# Substitutions in a minibinder against a PEP-utilizing family enzyme

The target was a PEP-utilizing family enzyme from Actinomycetes.

Target sequence: MPDKPIATGVACSKGIATGPVRLVRGVADFAAVRPGDVIVCRTTDPSWTVLFGLAAAVVTETGGILCHAAIVAREYGIPAVVAAEGAMAALENHRTVSVDGTRGRVYAALGFDGKA

Starting binder: SSERERAEDAMMERLFADAPRKVPSAYARALREAREAGESPEVERELLRMYREDQRGIDEAYREWRRQRQ

Predicted complex (target, then binder):
Amino acid sequence: MPDKPIATGVACSKGIATGPVRLVRGVADFAAVRPGDVIVCRTTDPSWTVLFGLAAAVVTETGGILCHAAIVAREYGIPAVVAAEGAMAALENHRTVSVDGTRGRVYAALGFDGKA
Amino acid sequence: SSERERAEDAMMERLFADAPRKVPSAYARALREAREAGESPEVERELLRMYREDQRGIDEAYREWRRQRQ
Repeated sequence: MPDKPIATGVACSKGIATGPVRLVRGVADFAAVRPGDVIVCRTTDPSWTVLFGLAAAVVTETGGILCHAAIVAREYGIPAVVAAEGAMAALENHRTVSVDGTRGRVYAALGFDGKA
Repeated sequence: SSERERAEDAMMERLFADAPRKVPSAYARALREAREAGESPEVERELLRMYREDQRGIDEAYREWRRQRQ
């Protein structure tokens, strides 16, 4: 993994998970979400709860430890980083990322980019 | 293709069926933690509002998903 995170925010649901970046802007994007995706969005709202059952991790640009994303991510047991200002722009050109929900950091993935 | 689509639809139906069960547990935990931390009544009211909205949102998301499959 690179030394430097590509996005940083508030650690709100512990764990580390790696998966394809899936930008979600609204309900119209739900059909594109696949199991194991890392969902990246500005915020989540009540209609998005079902996506937490698909996601490997969630990254939001807004929120705090009692926001919808944080509360639901903890219940679904997936890593989450919230309040990661600029995360959609920072992550949009990355195919795969690793989300460290324990430390509040997102890294470029180790996948097939030549690193272990 | 058609077999993959059926499997995906079944998975989504299960996820939509499971979400209403997860929501009460999530917000009960959040409310307990807020009370134990001595959070204000305003925080508790916000959590209850979010809970009610989450229940409505799941129903709305299911209807939208079904429409996209029609």

All structures, and all judgments of whether binding rose, fell or held steady, were computed rather than measured.

## Trial 1: Met11 to Phe and Tyr27 to Asp

In the binder's first helix, Met11 lay against the target's Pro35 and Leu54, and Tyr27 against its Ile71. The calculation strongly disfavored the substitutions. The binder could not be placed reliably, so contacts offered no explanation, though a charged aspartate would suit a hydrophobic neighbor poorly.

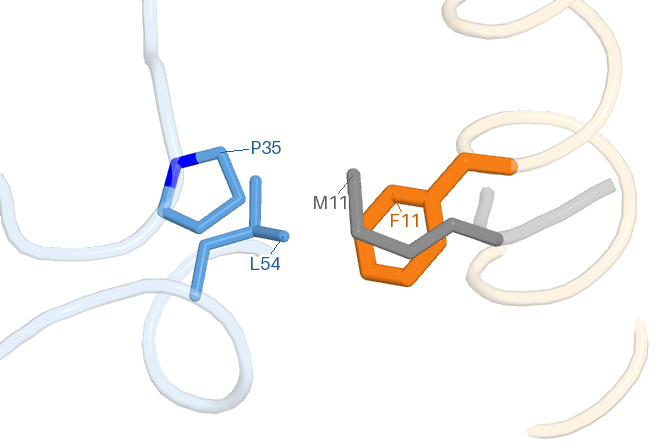
Met11 to Phe near target Pro35 and Leu54, with the old side chain gray, the new one orange and target residues blue. In every panel, a dashed line is a polar contact in that particular model; a bond that most other predictions lack is treated as absent in the text.

## Trial 2: Met50 to Trp and Gln68 to Val

In the binder's second helix, Met50 touched target Cys67 and His68, while Gln68 had no regular partner. Predicted binding became much weaker. Trp50 kept only the histidine contact and Val68 gained none, suggesting that the rigid ring fitted less well than flexible methionine.

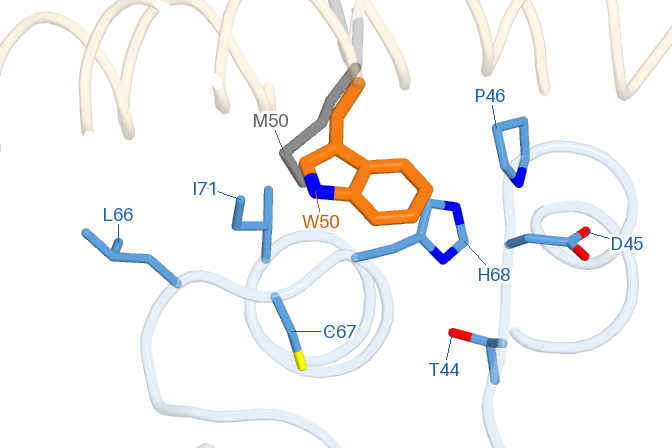
Met50 to Trp among target residues including Cys67 and His68.

## Trial 3: Ser25 to Lys and Glu33 to Tyr

On the binder's first helix, Ser25 hydrogen-bonded to target Glu75, and Glu33 made no lasting contact. This pair brought a predicted gain and was carried forward. Lys25 only grazed Glu75, but Tyr33 settled against target Ile65 and Leu66, and binder Ala26 reached target Ile71. Covering more hydrophobic surface plausibly helped.

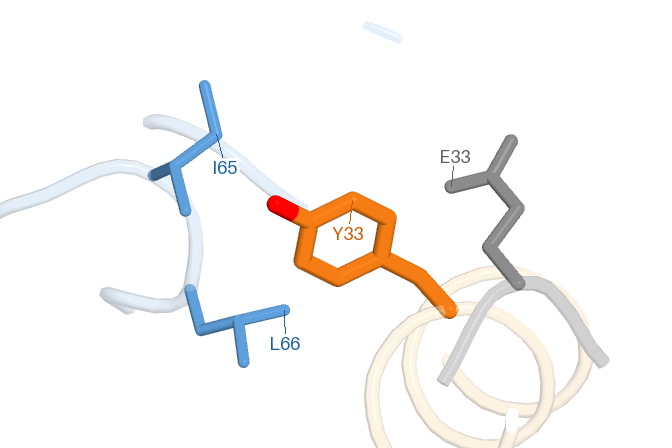
Glu33 to Tyr beside target Ile65 and Leu66.

## Trial 4: Phe16 to Tyr and Lys22 to Asn

The binder's first-helix Phe16 rested on the target's Val50, and Lys22 on its Glu75 and Tyr76. The variant was predicted to bind more weakly than the best design so far. Both positions kept their partners, but binder Glu8 lost its salt bridge to target Arg34. Removing a positive charge beside Glu75 may also have hurt.

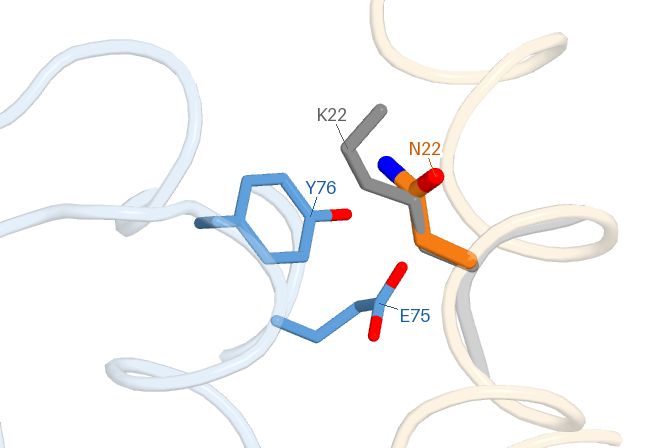
Lys22 to Asn beside target Glu75 and Tyr76.

## Trial 5: Leu15 to Met and Lys25 to Arg

In the first helix, Leu15 covered the target's Val50, Gly53 and Leu54, while Lys25 brushed its Glu75. The result was a predicted loss. Although Arg25 formed a salt bridge with Glu75, Met15 missed Gly53 and binder Ile58 left target Thr49. The charge pair apparently could not offset poorer packing.

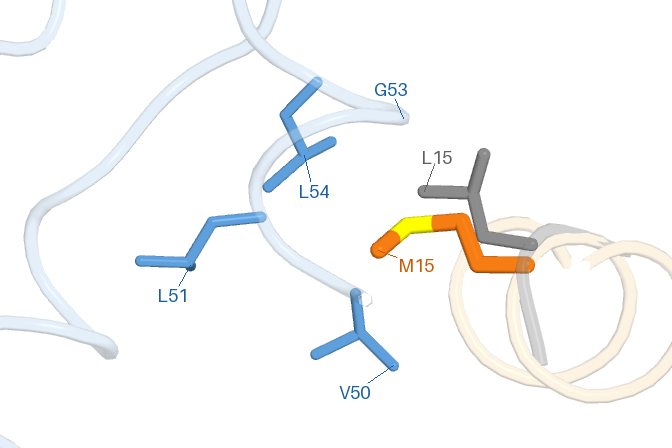
Leu15 to Met near target Val50, Gly53 and Leu54.

## Trial 6: Val23 to Thr and Gly57 to Ser

Val23 in the first helix and Gly57 in the second lightly touched target Thr49 and Ser47, respectively. Predicted binding fell sharply. Thr23 stayed marginal, while Ser57 met target Pro46 and Ser47. Burying hydroxyl groups without new hydrogen bonds to the target may have been costly.

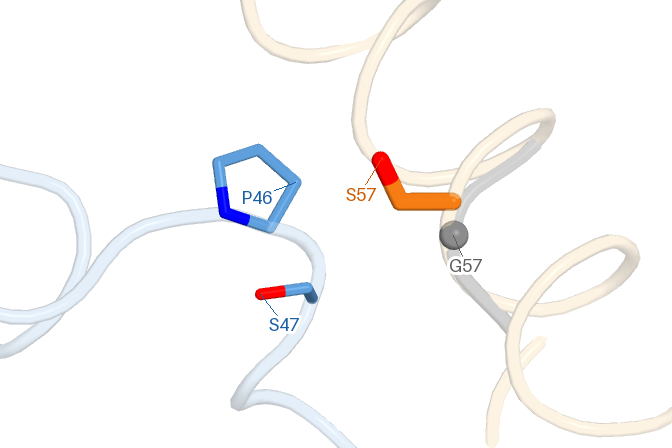
Gly57 to Ser beside target Pro46 and Ser47.

## Trial 7: Ala19 to Pro and Tyr27 to Leu

Midway along the first helix, Ala19 skimmed the target's Thr49, Val50 and Tyr76, while Tyr27 leaned on its Ile71. A large predicted loss followed. No dependable binding arrangement emerged. Proline lacks the backbone hydrogen-bond donor a helix needs, but losing the aromatic ring could also have mattered.

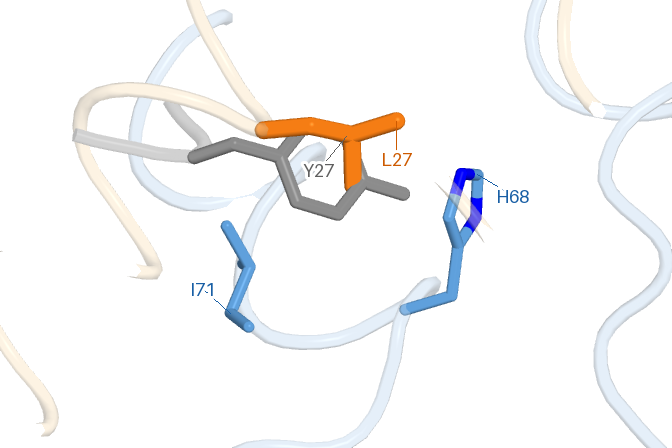
Tyr27 to Leu near target His68 and Ile71.

## Trial 8: Arg29 to Gln and Gly57 to Ala

First-helix Arg29 formed a salt bridge with the target's Glu75, and Gly57 scarcely reached its Ser47. The variant was predicted to bind more tightly and became the best design so far. Gln29 only brushed target Arg74 and Glu75, while Ala57 fitted against target Pro46. A small, nonpolar, helix-favoring residue probably suited that spot, although neither substitution was tested alone.

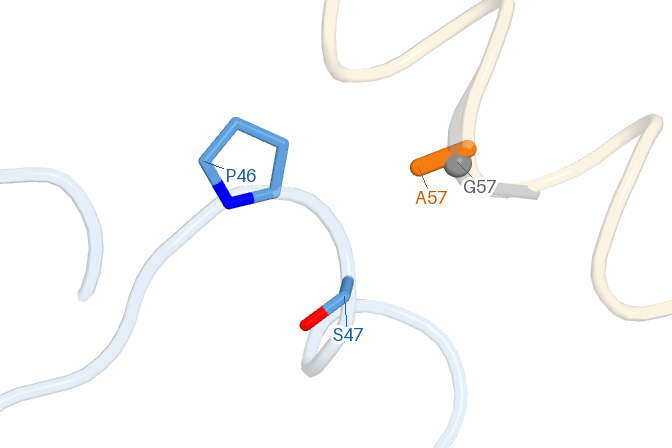
Gly57 to Ala beside target Pro46 and Ser47.

## Trial 9: Glu8 to Ile and Trp65 to Tyr

Early in the first helix, Glu8 paired with target Arg34; Trp65, late in the second, had no consistent contact. Predicted binding was far weaker. Ile8 touched target Pro35 and Tyr65 remained unengaged, suggesting that a hydrophobic contact was a poor exchange for the salt bridge.

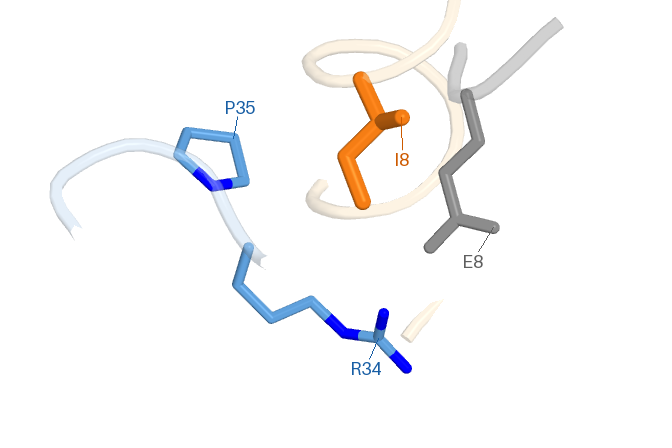
Glu8 to Ile near target Arg34 and Pro35.

## Trial 10: Asp54 to Ala and Gln68 to Leu

Second-helix Asp54 lay against target Pro46 and Thr49 and hydrogen-bonded to target Thr49 and His68; binder Gln68 was unengaged. The pair was heavily disfavored by the calculation. Ala54 retained only Pro46, and the missing hydrogen bonds were a likely cost. Leu68 reached target Val27 and Ala28, while binder Leu15, Tyr33 and Ile58 lost contacts.

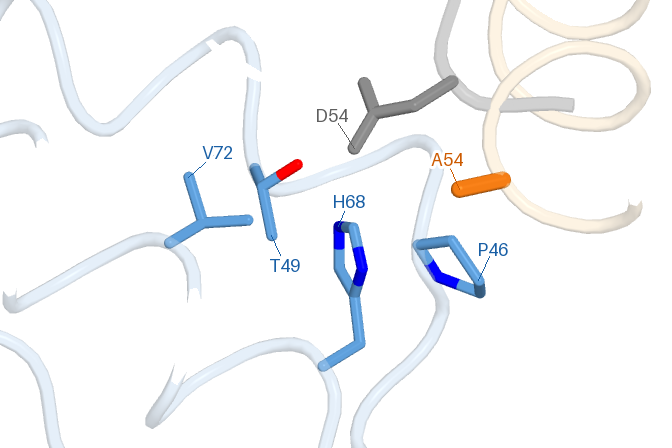
Asp54 to Ala near target Pro46, Thr49 and His68.

## Trial 11: Ala19 to Phe and Leu47 to Phe

Binder Ala19 just reached the target's Val50 and Tyr76, and second-helix Leu47 its Leu66 and Ile71. The predicted loss was large. With the binder's placement uncertain, crowding by the larger rings was only a possible explanation.

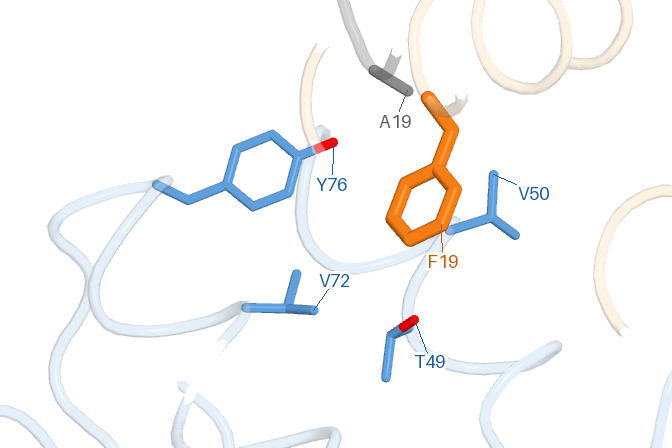
Ala19 to Phe near target Thr49, Val50, Val72 and Tyr76.

## Trial 12: Trp65 to Tyr and Gln68 to Leu

Neither Trp65 nor Gln68, near the binder's end, regularly touched the target. The variant was predicted to bind much more weakly. Tyr65 met the target's Val27 and Phe30, Leu68 its Val27 and Ala28, and binder Met12 and Phe16 also reached Phe30. However, Leu15 left target Val50, and Tyr33 left target Ile65 and Leu66. The new patch seemingly drew the binder away from more useful contacts.

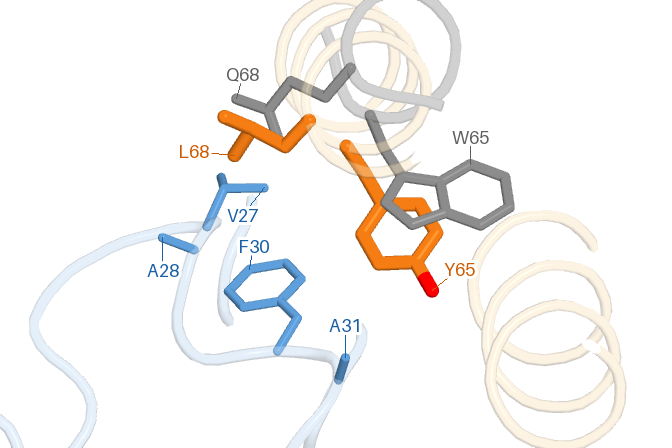
Trp65 to Tyr and Gln68 to Leu near target Val27, Ala28 and Phe30, with the old binder overlaid on the new pose.

## Trial 13: Glu8 to Ile and Tyr62 to Arg

Binder Glu8 held its salt bridge to target Arg34, while second-helix Tyr62 lacked a stable partner. The calculation strongly disfavored this combination. Arg62 found no partner, Ile8 touched target Pro35, and Leu15 slipped off target Val50. As in trial 9, the missing salt bridge was a likely contributor.

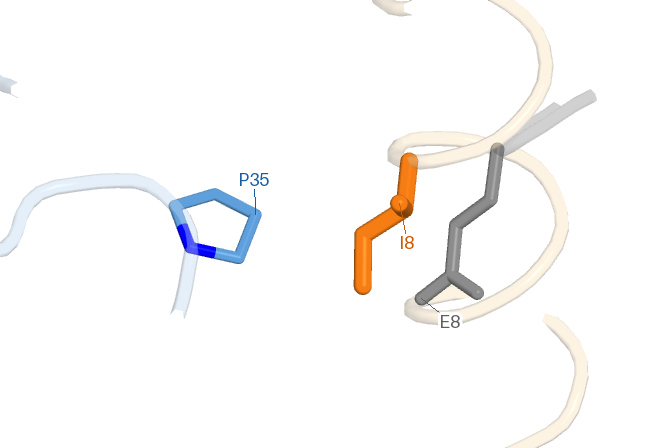
Glu8 to Ile near target Pro35, with the old binder overlaid on the new pose.

## Trial 14: Tyr33 to Glu and Gln68 to Leu

Binder Tyr33 covered target Ile65 and Leu66, and Gln68 made no persistent contact. Predicted binding weakened. Glu33 left that hydrophobic patch, Leu68 again met target Val27 and Ala28, and Asp54 lost its hydrogen bond to target Thr49. Either the missing ring or a shifted pose could have been responsible.

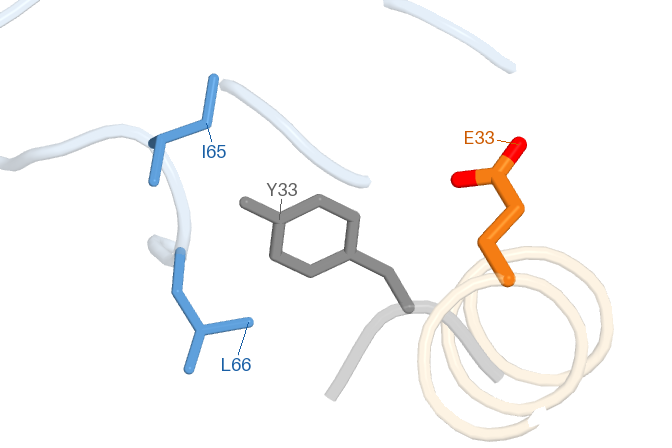
Tyr33 to Glu beside target Ile65 and Leu66.

## Trial 15: Ala34 to Phe and Asp54 to Phe

First-helix Ala34 grazed the target's Leu66, while Asp54 hydrogen-bonded to its Thr49 and His68. A large predicted loss resulted. Phe34 rested on Leu66 and Phe54 on target Pro46, but the hydrogen bonds vanished. Together with trial 10, this suggested that nonpolar residues, small or large, could not replace the aspartate.

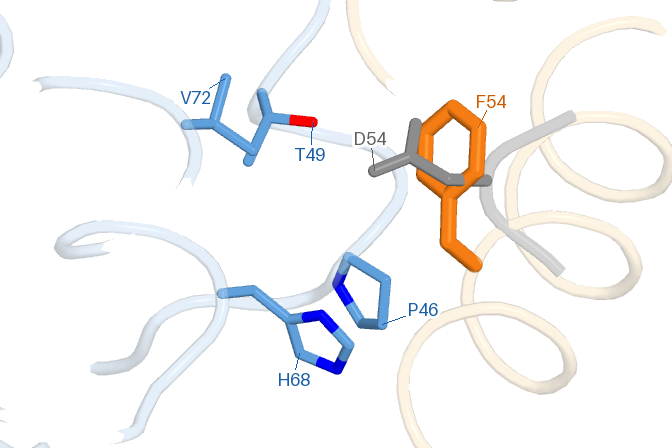
Asp54 to Phe near target Pro46, Thr49 and His68.

## Trial 16: Glu8 to Leu and Glu39 to Arg

Binder Glu8 paired with the target's Arg34, and Glu39, in the binder's loop, skimmed its Leu66. The substitutions were disfavored by the calculation. Leu8 met target Pro35, and Arg39 only brushed target Ile65 and Leu66. Again, hydrophobic contact seemed unable to replace the salt bridge.

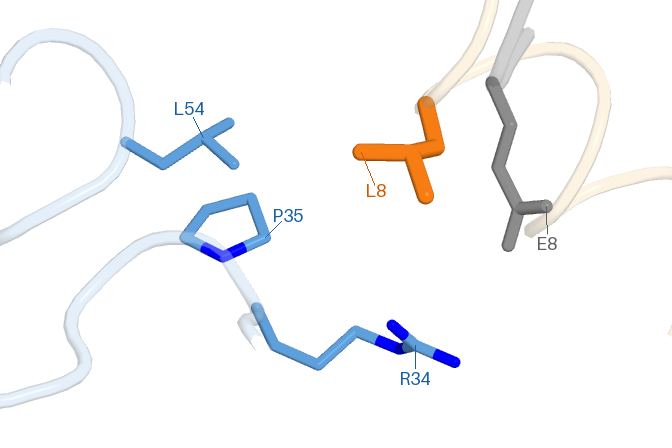
Glu8 to Leu near target Arg34, Pro35 and Leu54.

## Trial 17: Lys25 to Ser and Ala57 to Gly

In the best design so far, Lys25 lay along the target's Glu75 and Ala57 against its Pro46. Restoring both starting residues gave weaker predicted binding. Ser25 regained its hydrogen bond, but Gly57 hardly reached Pro46, and binder Ala26 left target Ile71. Packing apparently outweighed that bond, though the two positions' effects were not separated.

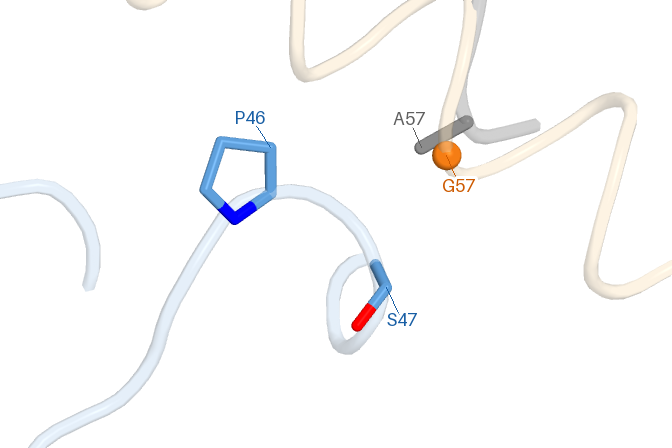
Ala57 to Gly beside target Pro46 and Ser47.

## Trial 18: Ala26 to Asn and Glu53 to Phe

First-helix Ala26 nestled against the target's Ile71 and Glu75, and second-helix Glu53 against its Pro46. Predicted binding dropped steeply. The modelled complex was too uncertain to show why, although either larger side chain might have crowded the interface.

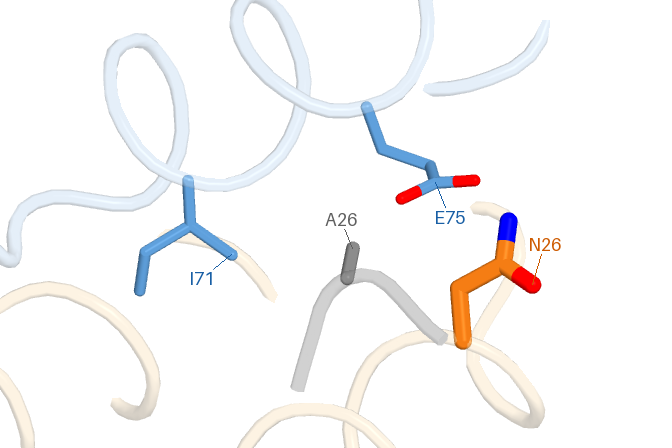
Ala26 to Asn near target Ile71 and Glu75, with the variant overlaid on the earlier design's pose.

## The final design and what the predictions favored

The overall best design, from trial 8, carried Ser25 to Lys, Arg29 to Gln, Glu33 to Tyr and Gly57 to Ala. It was predicted to bind much more tightly than the start, through a confidently modelled interface.

Final binder: SSERERAEDAMMERLFADAPRKVPKAYAQALRYAREAGESPEVERELLRMYREDQRAIDEAYREWRRQRQ

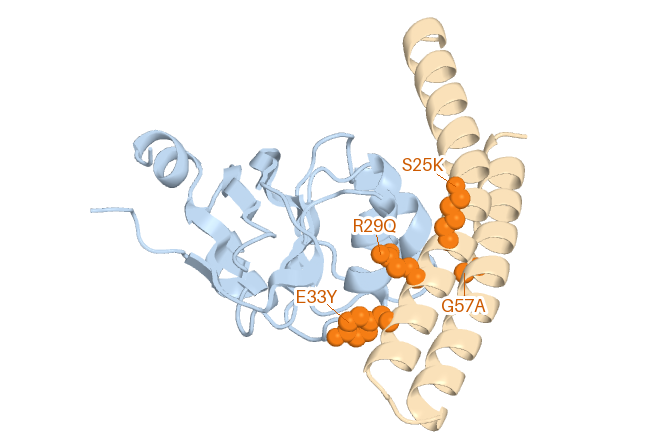
The final complex, with the target pale blue, the binder pale orange and side chains that differ from the start as orange spheres.

Because substitutions came in pairs, preferences at single positions remained inferences. On the binder's first helix, the predictions favored hydrophobic coverage: Met11, Leu15 and Phe16 over the target's Pro35, Val50 and Leu54; Ala26, Tyr27 and Ala30 around its Ile71; and aromatic Tyr33 on its Ile65 and Leu66. Acidic Glu8 complemented target Arg34, and the long, basic Lys22 and Lys25 lay along target Glu75.

On the second helix, they favored Asp54 for hydrogen bonds to target Thr49 and His68, with Ile58 against Thr49, and Glu53 and small, nonpolar Ala57 against target Pro46.

The predictions argued against nonpolar residues at binder positions 8 and 54, proline or a bulky ring at 19, tryptophan at 50, and leucine at 68, whose new contacts repeatedly came with the loss of established ones.